# Editing a minibinder against TsaE

The target was the tRNA threonylcarbamoyladenosine biosynthesis protein TsaE from the Parcubacteria group.

Target sequence: MSAKTIISSSPRMTRKSGADFAKYLINNPLGDKALVVALIGDLGSGKTTLLQGFARGLGVKEKILSPTFIIFRKLEIKGLYFRFLYHFDCYRIGAPKDLLALGWKEIVKNPQNIIVVEWADRVSKIIPKNAVRVELRRKGECSREIKLKQQKTARSVI

Starting minibinder sequence: QPFRFASPEQAADFAAYNSEELRKLLARVGPDSDLARRARRLIEIAEDPDFEGKVDEFRRELQELLRAQ

Co-folded model of the target and the binder:
């Protein structure tokens, strides 16, 4: 298990942390399946703020909006190797079969995809064991704790 | 641990996408540059009929090109 902890003092720093992680991923394309990023944290923990920075760091031009429910979005990545960012928001999803109905299995098989799952703990059984788990915790009004964890394998990125 | 695509179609799509993006890179860099040389090598690998046998070489060389940018 690889782990890294960052304390963010502002939304700007939270967005920068997401962008820095995205840039690292672009330069280390190791997997033979989609890279899955599981965002875990309560409301107000900074998941969407981190994702906004992450998408910016991938070169995604479209704005990431927080209020969408049961939203499956496919966003184009400009660059080599990775082609699409898939954004699943599982806030209102009751079971993993809802992701399967959206084409989850086919999306996960493609190494050109990066998949971000918000509220991933609601669908934990379908999340690959080697997913990068990003746990956000509110520590104060502007302060957030960001923990990145991944099971160590030859194909791990952290 | 060889990198394996889920299907030959996925492999072909991956190779074609990257070959196209590498040609765009070639169009904007100097023809005698290190990046141009690396891009041409990668295109040659991507367009090889045995690309699936060379995908791990492709990934390593692509990573080196990305680090050189």
């Amino acid at each position: 298990m690889s782990a890294k902890t960052i304390i963010s003092s502002s939304p700007r720093m939270t967005r920068k942390s997401g962008a820095d992680f995205a840039k690292y991923l672009i330069n280390n394309p190791l997997g033979d399946k989609a890279l899955v990023v599981a965002l875990i944290g309560d409301l107000g923990s900074g998941k969407t703020t981190l994702l906004q920075g992450f998408a910016r760091g991938l070169g995604v031009k479209e704005k990431i909006l927080s209020p969408t429910f049961i939203i499956f979005r496919k966003l184009e990545i400009k660059g080599l190797y990775f082609r699409f960012l898939y954004h699943f928001d599982c806030y209102r999803i009751g079971a993993p079969k809802d992701l399967l109905a959206l084409g989850w299995k086919e999306i996960v098989k493609n190494p050109q995809n990066i998949i971000v799952v918000e509220w991933a703990d609601r669908v934990s059984k379908i999340i690959p064991k080697n997913a990068v788990r990003v746990e956000l915790r509110r520590k104060g009004e502007c302060s957030r704790e960001i923990k990145l964890k991944q099971q160590k394998t030859a194909r791990s990125v952290i | 641990q060889p990198f394996r695509f889920a299907s030959p179609e996925q492999a072909a799509d991956f190779a074609a996408y990257n070959s196209e993006e590498l040609r765009k890179l070639l169009a904007r860099v100097g023809p005698d540059s290190d990046l141009a040389r690396r891009a041409r090598r990668l295109i040659e690998i991507a367009e090889d009929p045995d690309f699936e046998g060379k995908v791990d070489e492709f990934r390593r060389e692509l990573q080196e090109l990305l680090r050189a940018q």

Every complex described here was modeled, so the structures and binding outcomes are predictions rather than measurements.

## Variant 1: R4H, R59A and Q69E

The binder's R4 and Q69 only grazed the target's D32 and L80, respectively. R59, on the binder's third helix, hydrogen-bonded to the backbone of target P29 and L30 and rested against L30 and Y81, close to the like charge of R155.

The combination was predicted to be damaging, so the starting sequence remained the working design. The variant could not be placed reliably on the target. Alanine has no side-chain hydrogen-bond donors, making R59A the likeliest cause, although it was not tested alone.

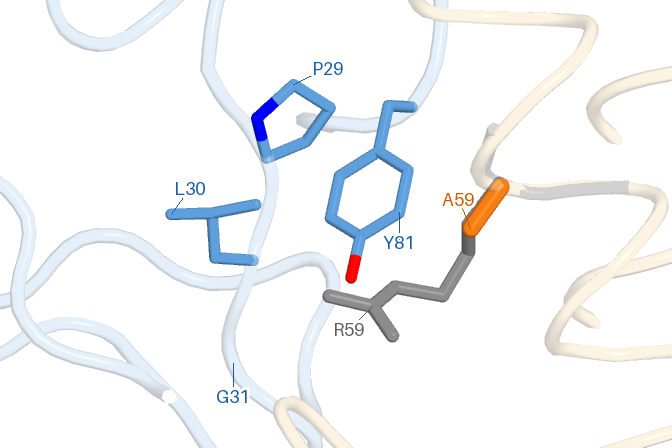
R59A laid onto the earlier design's pose near P29, L30, G31 and Y81, with the old side chain gray, the new one orange and target residues blue. Here and below, any dashes link polar atoms that lie close in one sampled model; the discussion ignores those that don't recur across predictions.

## Variant 2: A6S and L22I

A6, in the binder's N-terminal loop, touched the target's K109. L22, on the first helix, lay against the target's L80.

Together these edits were predicted to be severely damaging and were dropped. No dependable binding arrangement emerged. Serine adds polarity and isoleucine changes the shape of a hydrophobic contact, so either could have disturbed the fit.

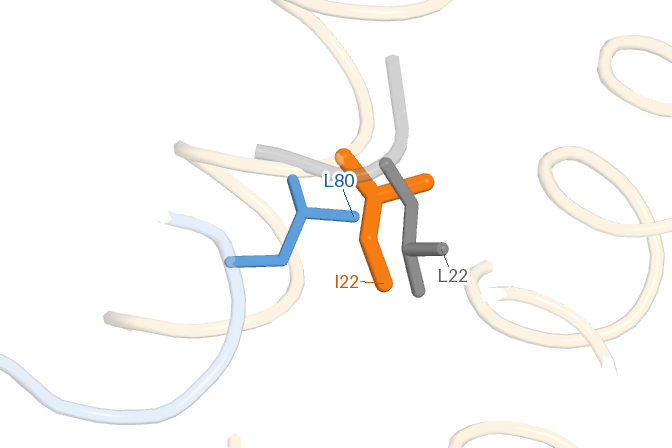
L22I beside the target's L80.

## Variant 3: L22I

Here the binder's L22, the neighbor of target L80, became isoleucine while A6 stayed in place.

The prediction was again damaging, though less so, and leucine was retained. The binder's position remained uncertain. Isoleucine branches closer to the backbone than leucine, which may have suited the helix or its packing less well. The milder loss suggested that A6S had added harm in variant 2.

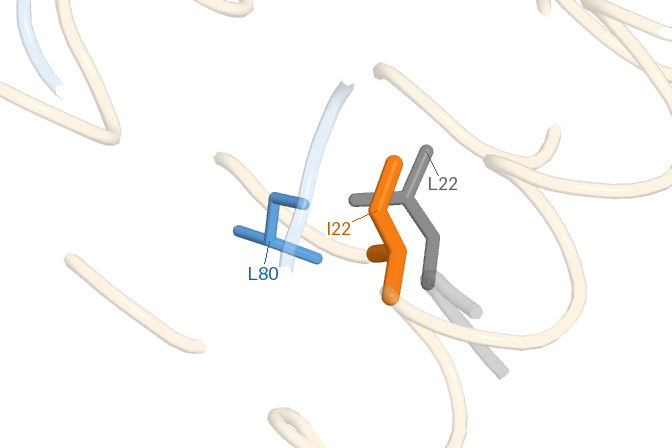
L22I, as a single edit, next to target L80.

## Variant 4: F5V

The binder's F5, in the N-terminal loop, sat against the target's P111.

Valine was predicted to be highly damaging, and F5 stayed. The model found no convincing placement. Aromatic rings stack well against proline, and the much shorter valine probably could not supply that surface or support the loop in the same way.

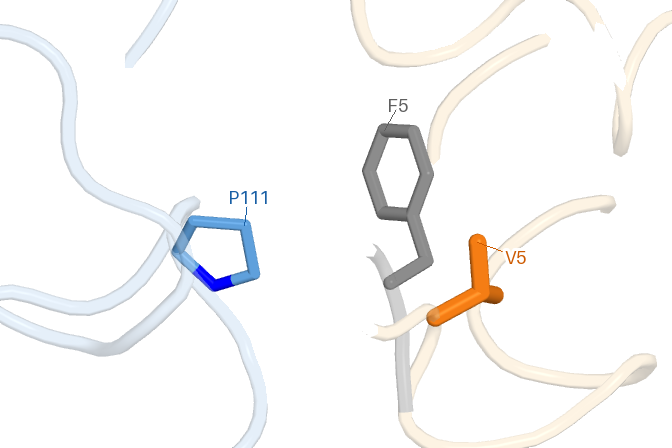
F5V beside the target's P111.

## Variant 5: A6E and L65Y

The binder's A6 contacted target K109, while L65, late in the third helix, just brushed target L80.

This pair was predicted to be damaging and was set aside. With no trustworthy complex to inspect, the cause stayed unclear. Glutamate might have been expected to pair with K109, but the target's acidic E106 was also nearby, and tyrosine brought extra bulk and a hydroxyl to position 65.

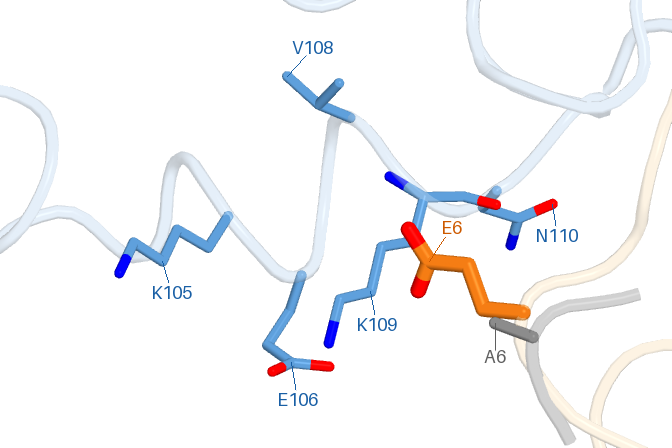
A6E laid onto the earlier design's pose near target K105, E106, V108, K109 and N110.

## Variant 6: F3Y and L22M

F3, in the binder's N-terminal loop, nestled against the target's G31, D32 and P111. Binder L22 met target L80.

The predicted effect was strongly damaging, leaving the working design unchanged. The binding geometry was unresolved. Tyrosine's hydroxyl may have lacked room, or methionine may have fitted poorly in leucine's place.

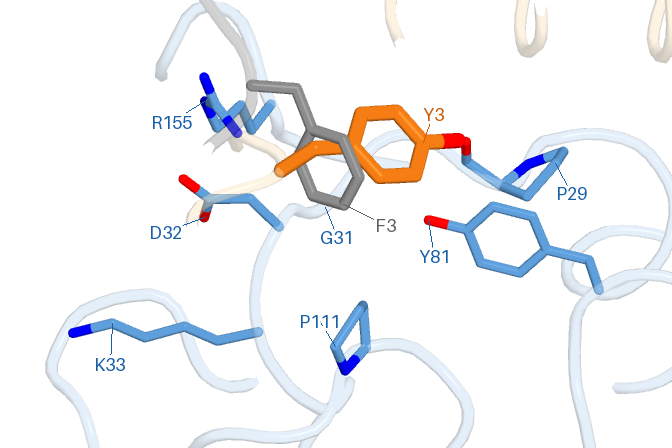
F3Y laid onto the earlier design's pose near target residues including G31, D32 and P111.

## Variant 7: D13E and L66M

D13, on the binder's first helix, had only a glancing contact with target Q112. L66, near the end of the third helix, leaned on target L80.

These edits were predicted to be highly advantageous, and both entered the working design. E13 made no lasting target contact, whereas M66 reached Y81 and F82 as well as L80. Binder R59 gained hydrogen bonds to Y81 and the G31 backbone, gave up its bond to P29 and no longer sat close to R155. Binder R67 bonded to the N27 backbone, while Q63 lost an earlier bond to N28.

Methionine's long, flexible side chain plausibly reached further into this hydrophobic patch, though a contribution from D13E could not be excluded.

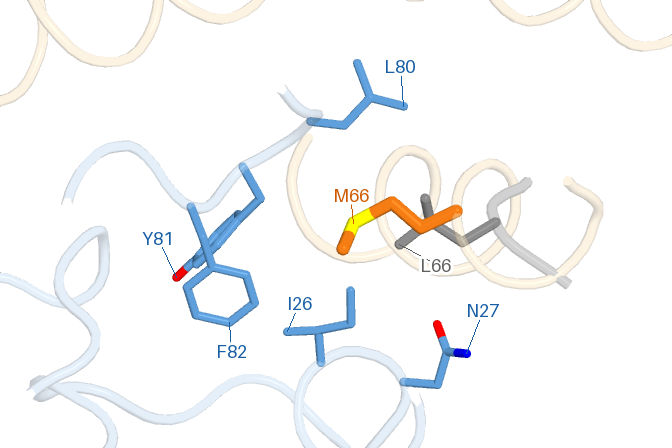
L66M among the target's I26, N27, L80, Y81 and F82.

## Variant 8: Q63H

In the working design, Q63 on the binder's third helix hydrogen-bonded to the backbone of target N28 and touched P29 and L30.

Histidine was predicted to be advantageous and was carried forward. H63 hydrogen-bonded to the backbone of I26, N27 and N28 and lay against N27, N28 and L30. Here a target helix gave way to a loop, and such places often leave backbone groups available for bonding. A compact ring with polar nitrogens probably suited them better than the more flexible glutamine.

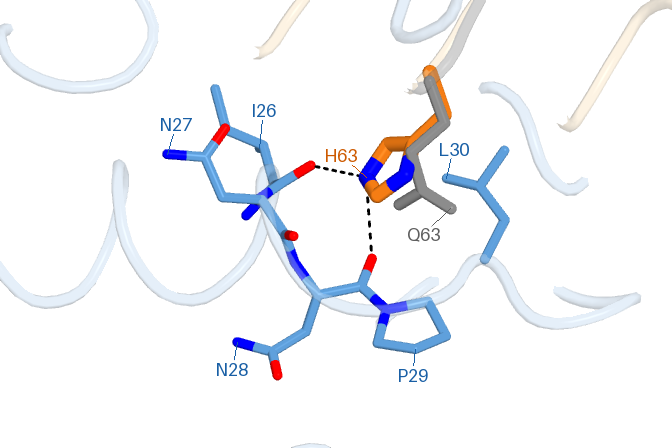
Q63H alongside target I26, N27, N28, P29 and L30.

## Variant 9: Q10E and L62M

Q10, on the binder's first helix, now only skimmed the target's K109, N110 and P111. L62, on the third helix, rested on target L80 and Y81.

A strongly damaging effect was predicted, and neither edit was kept. E10 had no persistent target contact, while M62 added L30 to leucine's partners. Binder R59 traded its hydrogen bond to Y81 for a packing contact, H63 lost its bond to I26, and L65 lost its packing with L80. Those losses, or the new negative charge, may have outweighed methionine's wider reach.

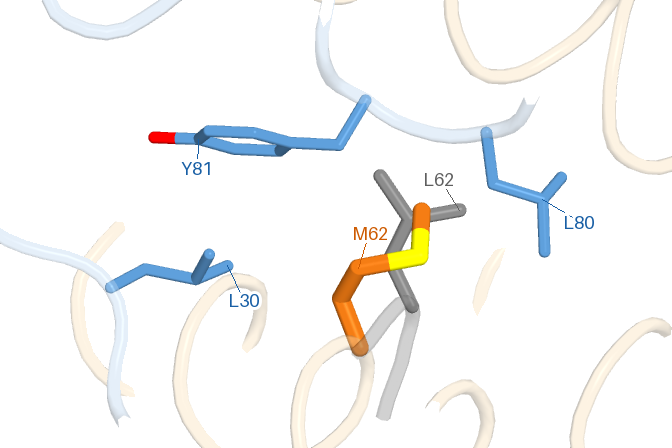
L62M beside the target's L30, L80 and Y81.

## Variant 10: Q10Y, Y17F and N18Q

All three positions lay on the binder's first helix. Q10 grazed target residues K109 to P111, Y17 hydrogen-bonded to the G79 backbone and lay against R83, and N18 bonded to the Y81 backbone.

The set was predicted to be very damaging and was discarded. It gave no credible docked structure. Phenylalanine lacks tyrosine's hydroxyl and glutamine holds its amide further out than asparagine, so both bonds may have been disrupted. The added bulk at position 10 was another possible cause.

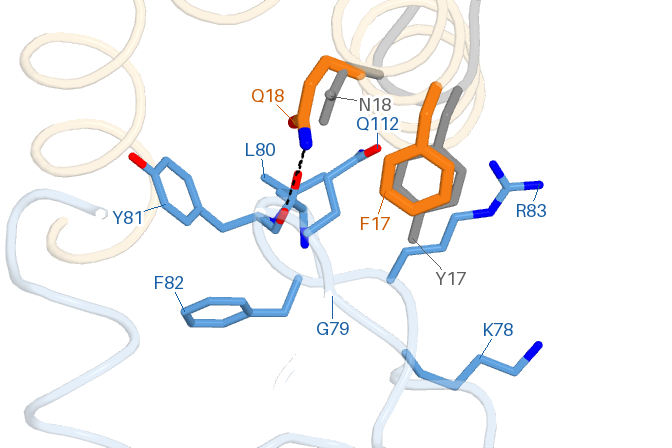
Y17F and N18Q near target residues including G79, L80, Y81, R83 and Q112.

## Variant 11: L62M and M66L

Binder L62 contacted the target's L80 and Y81, and M66 spanned L80, Y81 and F82. The second edit restored the starting residue.

This exchange was predicted to be severely damaging, so the working design stood. M62 touched L30 and Y81, while L66 touched L30 and L80 but no longer reached Y81 or F82. Binder R59 lost its hydrogen bonds to G31 and Y81, and H63 lost its bond to I26. The pattern supported a role for methionine's reach at position 66, without isolating it.

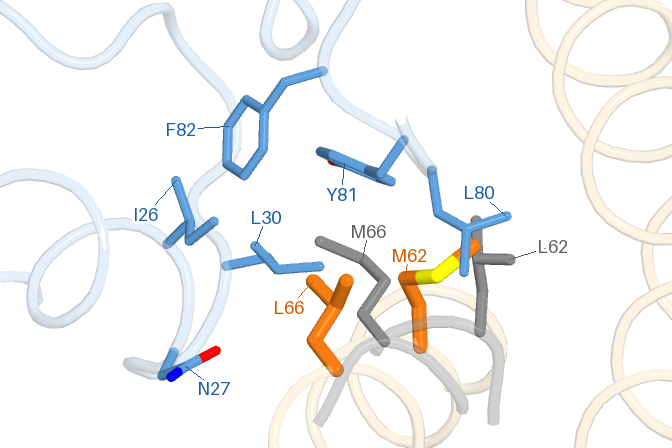
M66L and L62M near target I26, N27, L30, L80, Y81 and F82.

## Variant 12: E21V, L25F and L62M

On the binder's first helix, E21 made only faint contact with target K78, G79 and L80, and L25 had no consistent target partner. L62 lay on target L80 and Y81.

The trio was predicted to be advantageous and joined the working design. V21 and F25 both settled against L80, while M62 contacted L30 and Y81. Binder R59 gained a hydrogen bond to the L30 backbone and a salt bridge with D32, and M66 reached I26. In exchange, binder Y17 and N18 lost their bonds to the target backbone, and L22 left L80.

Surrounding L80 with nonpolar side chains probably compensated for those losses. L62M had also appeared in two damaging variants, so its value may have depended on its neighbors, or it may simply have been tolerated here.

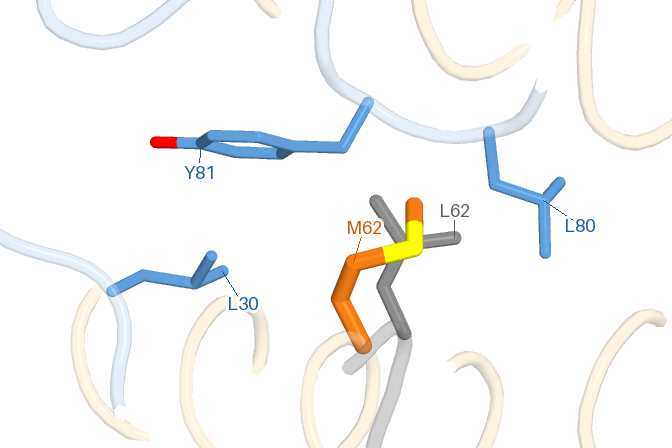
L62M next to target L30, L80 and Y81.

## Variant 13: F3Y, N18D and F25M

Binder F3 sat against the target's D32 and P111, N18 lightly touched Y81 and Q112, and F25 covered L80.

Heavily damaging was the prediction for this set, and none of it was adopted. No reliable complex was obtained. F3Y had now featured in two large losses, hinting at a poorly accommodated hydroxyl, but the new charge at 18 or the missing ring at 25 could also have been responsible.

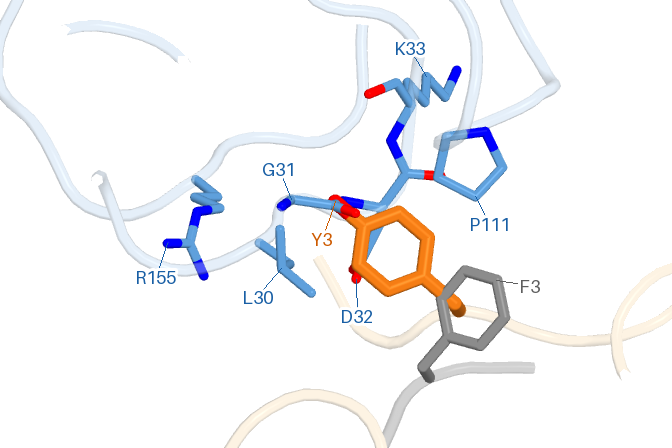
F3Y laid onto the earlier design's pose near target residues including D32, P111 and R155.

## Variant 14: N18W, F25L and H63W

The binder's N18 was in marginal contact with target Y81 and Q112, and F25 met L80. H63 now hydrogen-bonded to the N28 backbone and lay against N28 and P29.

These edits were predicted to be very damaging and were not retained. The binder's placement became uncertain. Tryptophan may have crowded either site, while leucine at 25 restored a residue that had not steadily reached the target before.

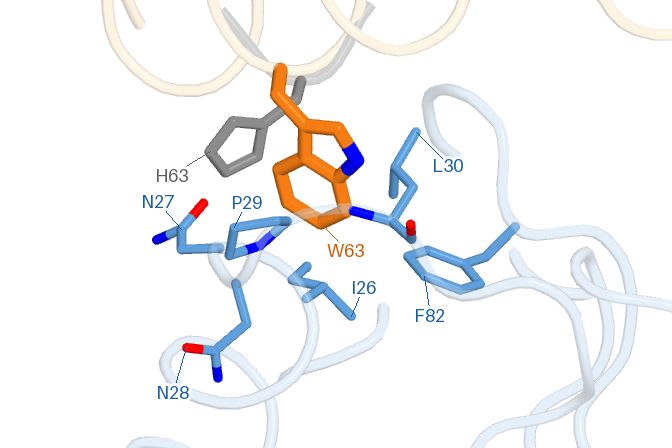
H63W laid onto the earlier design's pose near target I26, N27, N28, P29, L30 and F82.

## Variant 15: R59K

Binder R59 hydrogen-bonded to the backbone of target L30 and G31, lay against L30 and formed a salt bridge with D32. It was again close to the positive R155.

Although it preserved the charge, lysine was predicted to be strongly damaging, and arginine stayed. K59 kept the salt bridge, the G31 bond and the packing with L30, but lost the L30 backbone bond. Elsewhere, binder N18 bonded to Q112 and M66 touched L30.

Arginine's broad guanidinium group can bridge neighboring acceptors more readily than lysine's amine. That may have mattered, but the modest contact changes did not fully explain so large a loss.

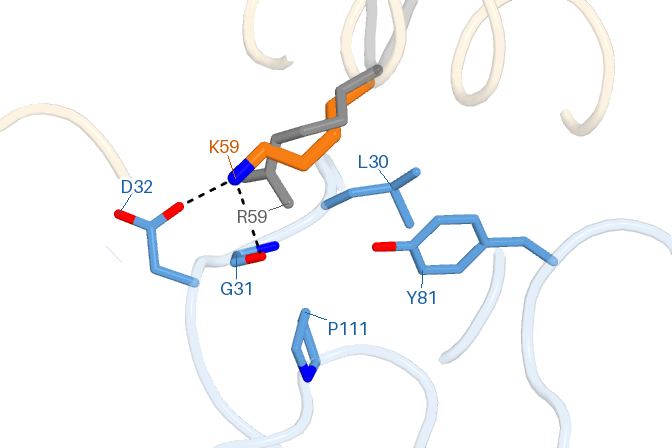
R59K near the target's L30, G31, D32, Y81 and P111.

## Variant 16: L65F

L65, on the binder's third helix, rested against the target's L80.

Phenylalanine was predicted to be highly damaging and was rejected. The model could not settle on a binding arrangement. Since tyrosine here had also been part of a damaging variant, an aromatic ring may have been too bulky for this space.

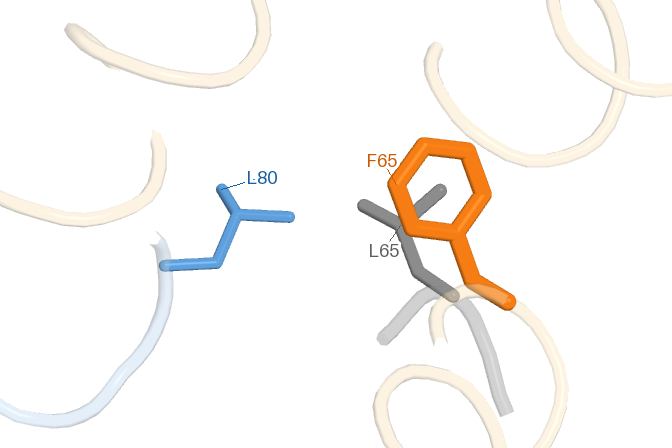
L65F beside the target's L80.

## Variant 17: F3L, Y17W and L65A

The binder's F3 contacted target D32 and P111, Y17 lay along R83, and L65 touched L80.

The three were predicted to be severely damaging, and the working design was kept. No well-defined complex resulted. Leucine removed the ring next to P111, alanine withdrew hydrophobic surface from L80, and tryptophan enlarged the partner of R83. Any of these could have contributed.

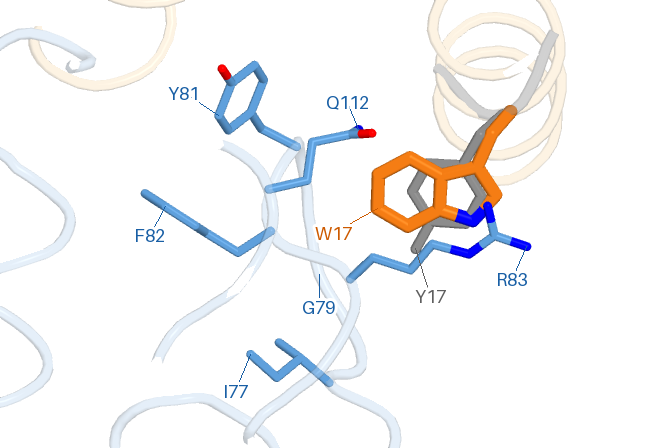
Y17W laid onto the earlier design's pose near target residues including G79, Y81, R83 and Q112.

## What the predictions favor against TsaE

The best design was variant 12, carrying D13E, E21V, L25F, L62M, Q63H and L66M. Its interface was modeled with confidence, and it was predicted to be far better than the starting design.

Final sequence: QPFRFASPEQAAEFAAYNSEVLRKFLARVGPDSDLARRARRLIEIAEDPDFEGKVDEFRREMHELMRAQ

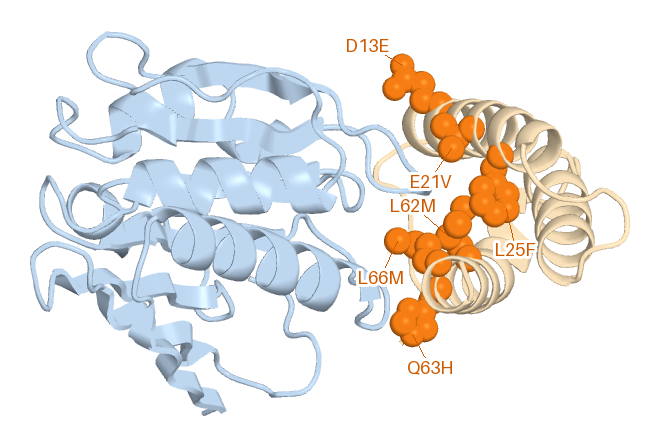
The whole final complex, with the target pale blue, the binder pale orange and side chains that differ from the start shown as orange spheres.

The predictions favored close nonpolar coverage of the target's L80, Y81 and F82. Binder V21, F25, L65 and M66 surrounded L80, with M66 extending to I26, Y81 and F82, while M62 bridged L30 and Y81. Most of these residues arrived in combinations, so their individual worth remained uncertain.

Along the target's N28 to D32 loop, the predictions favored specific polar side chains, each supported by a single-edit comparison. Histidine at binder position 63 bonded to the backbone, and arginine at 59 joined backbone bonds to a salt bridge with D32.

Aromatic binder residues completed the modeled interface, with F3 against target D32 and P111, F14 against Y81 and Q112, and Y17 against R83. F14 was never varied.

The clearest edits to avoid were F5V, L22I, R59K and L65F, each predicted to be damaging alone. Replacing F3 or Y17, or introducing tryptophan, was disfavored only in combinations. Against this target, keeping a residue's charge or hydrophobicity was often not enough, and the predictions also appeared to depend on its shape and reach.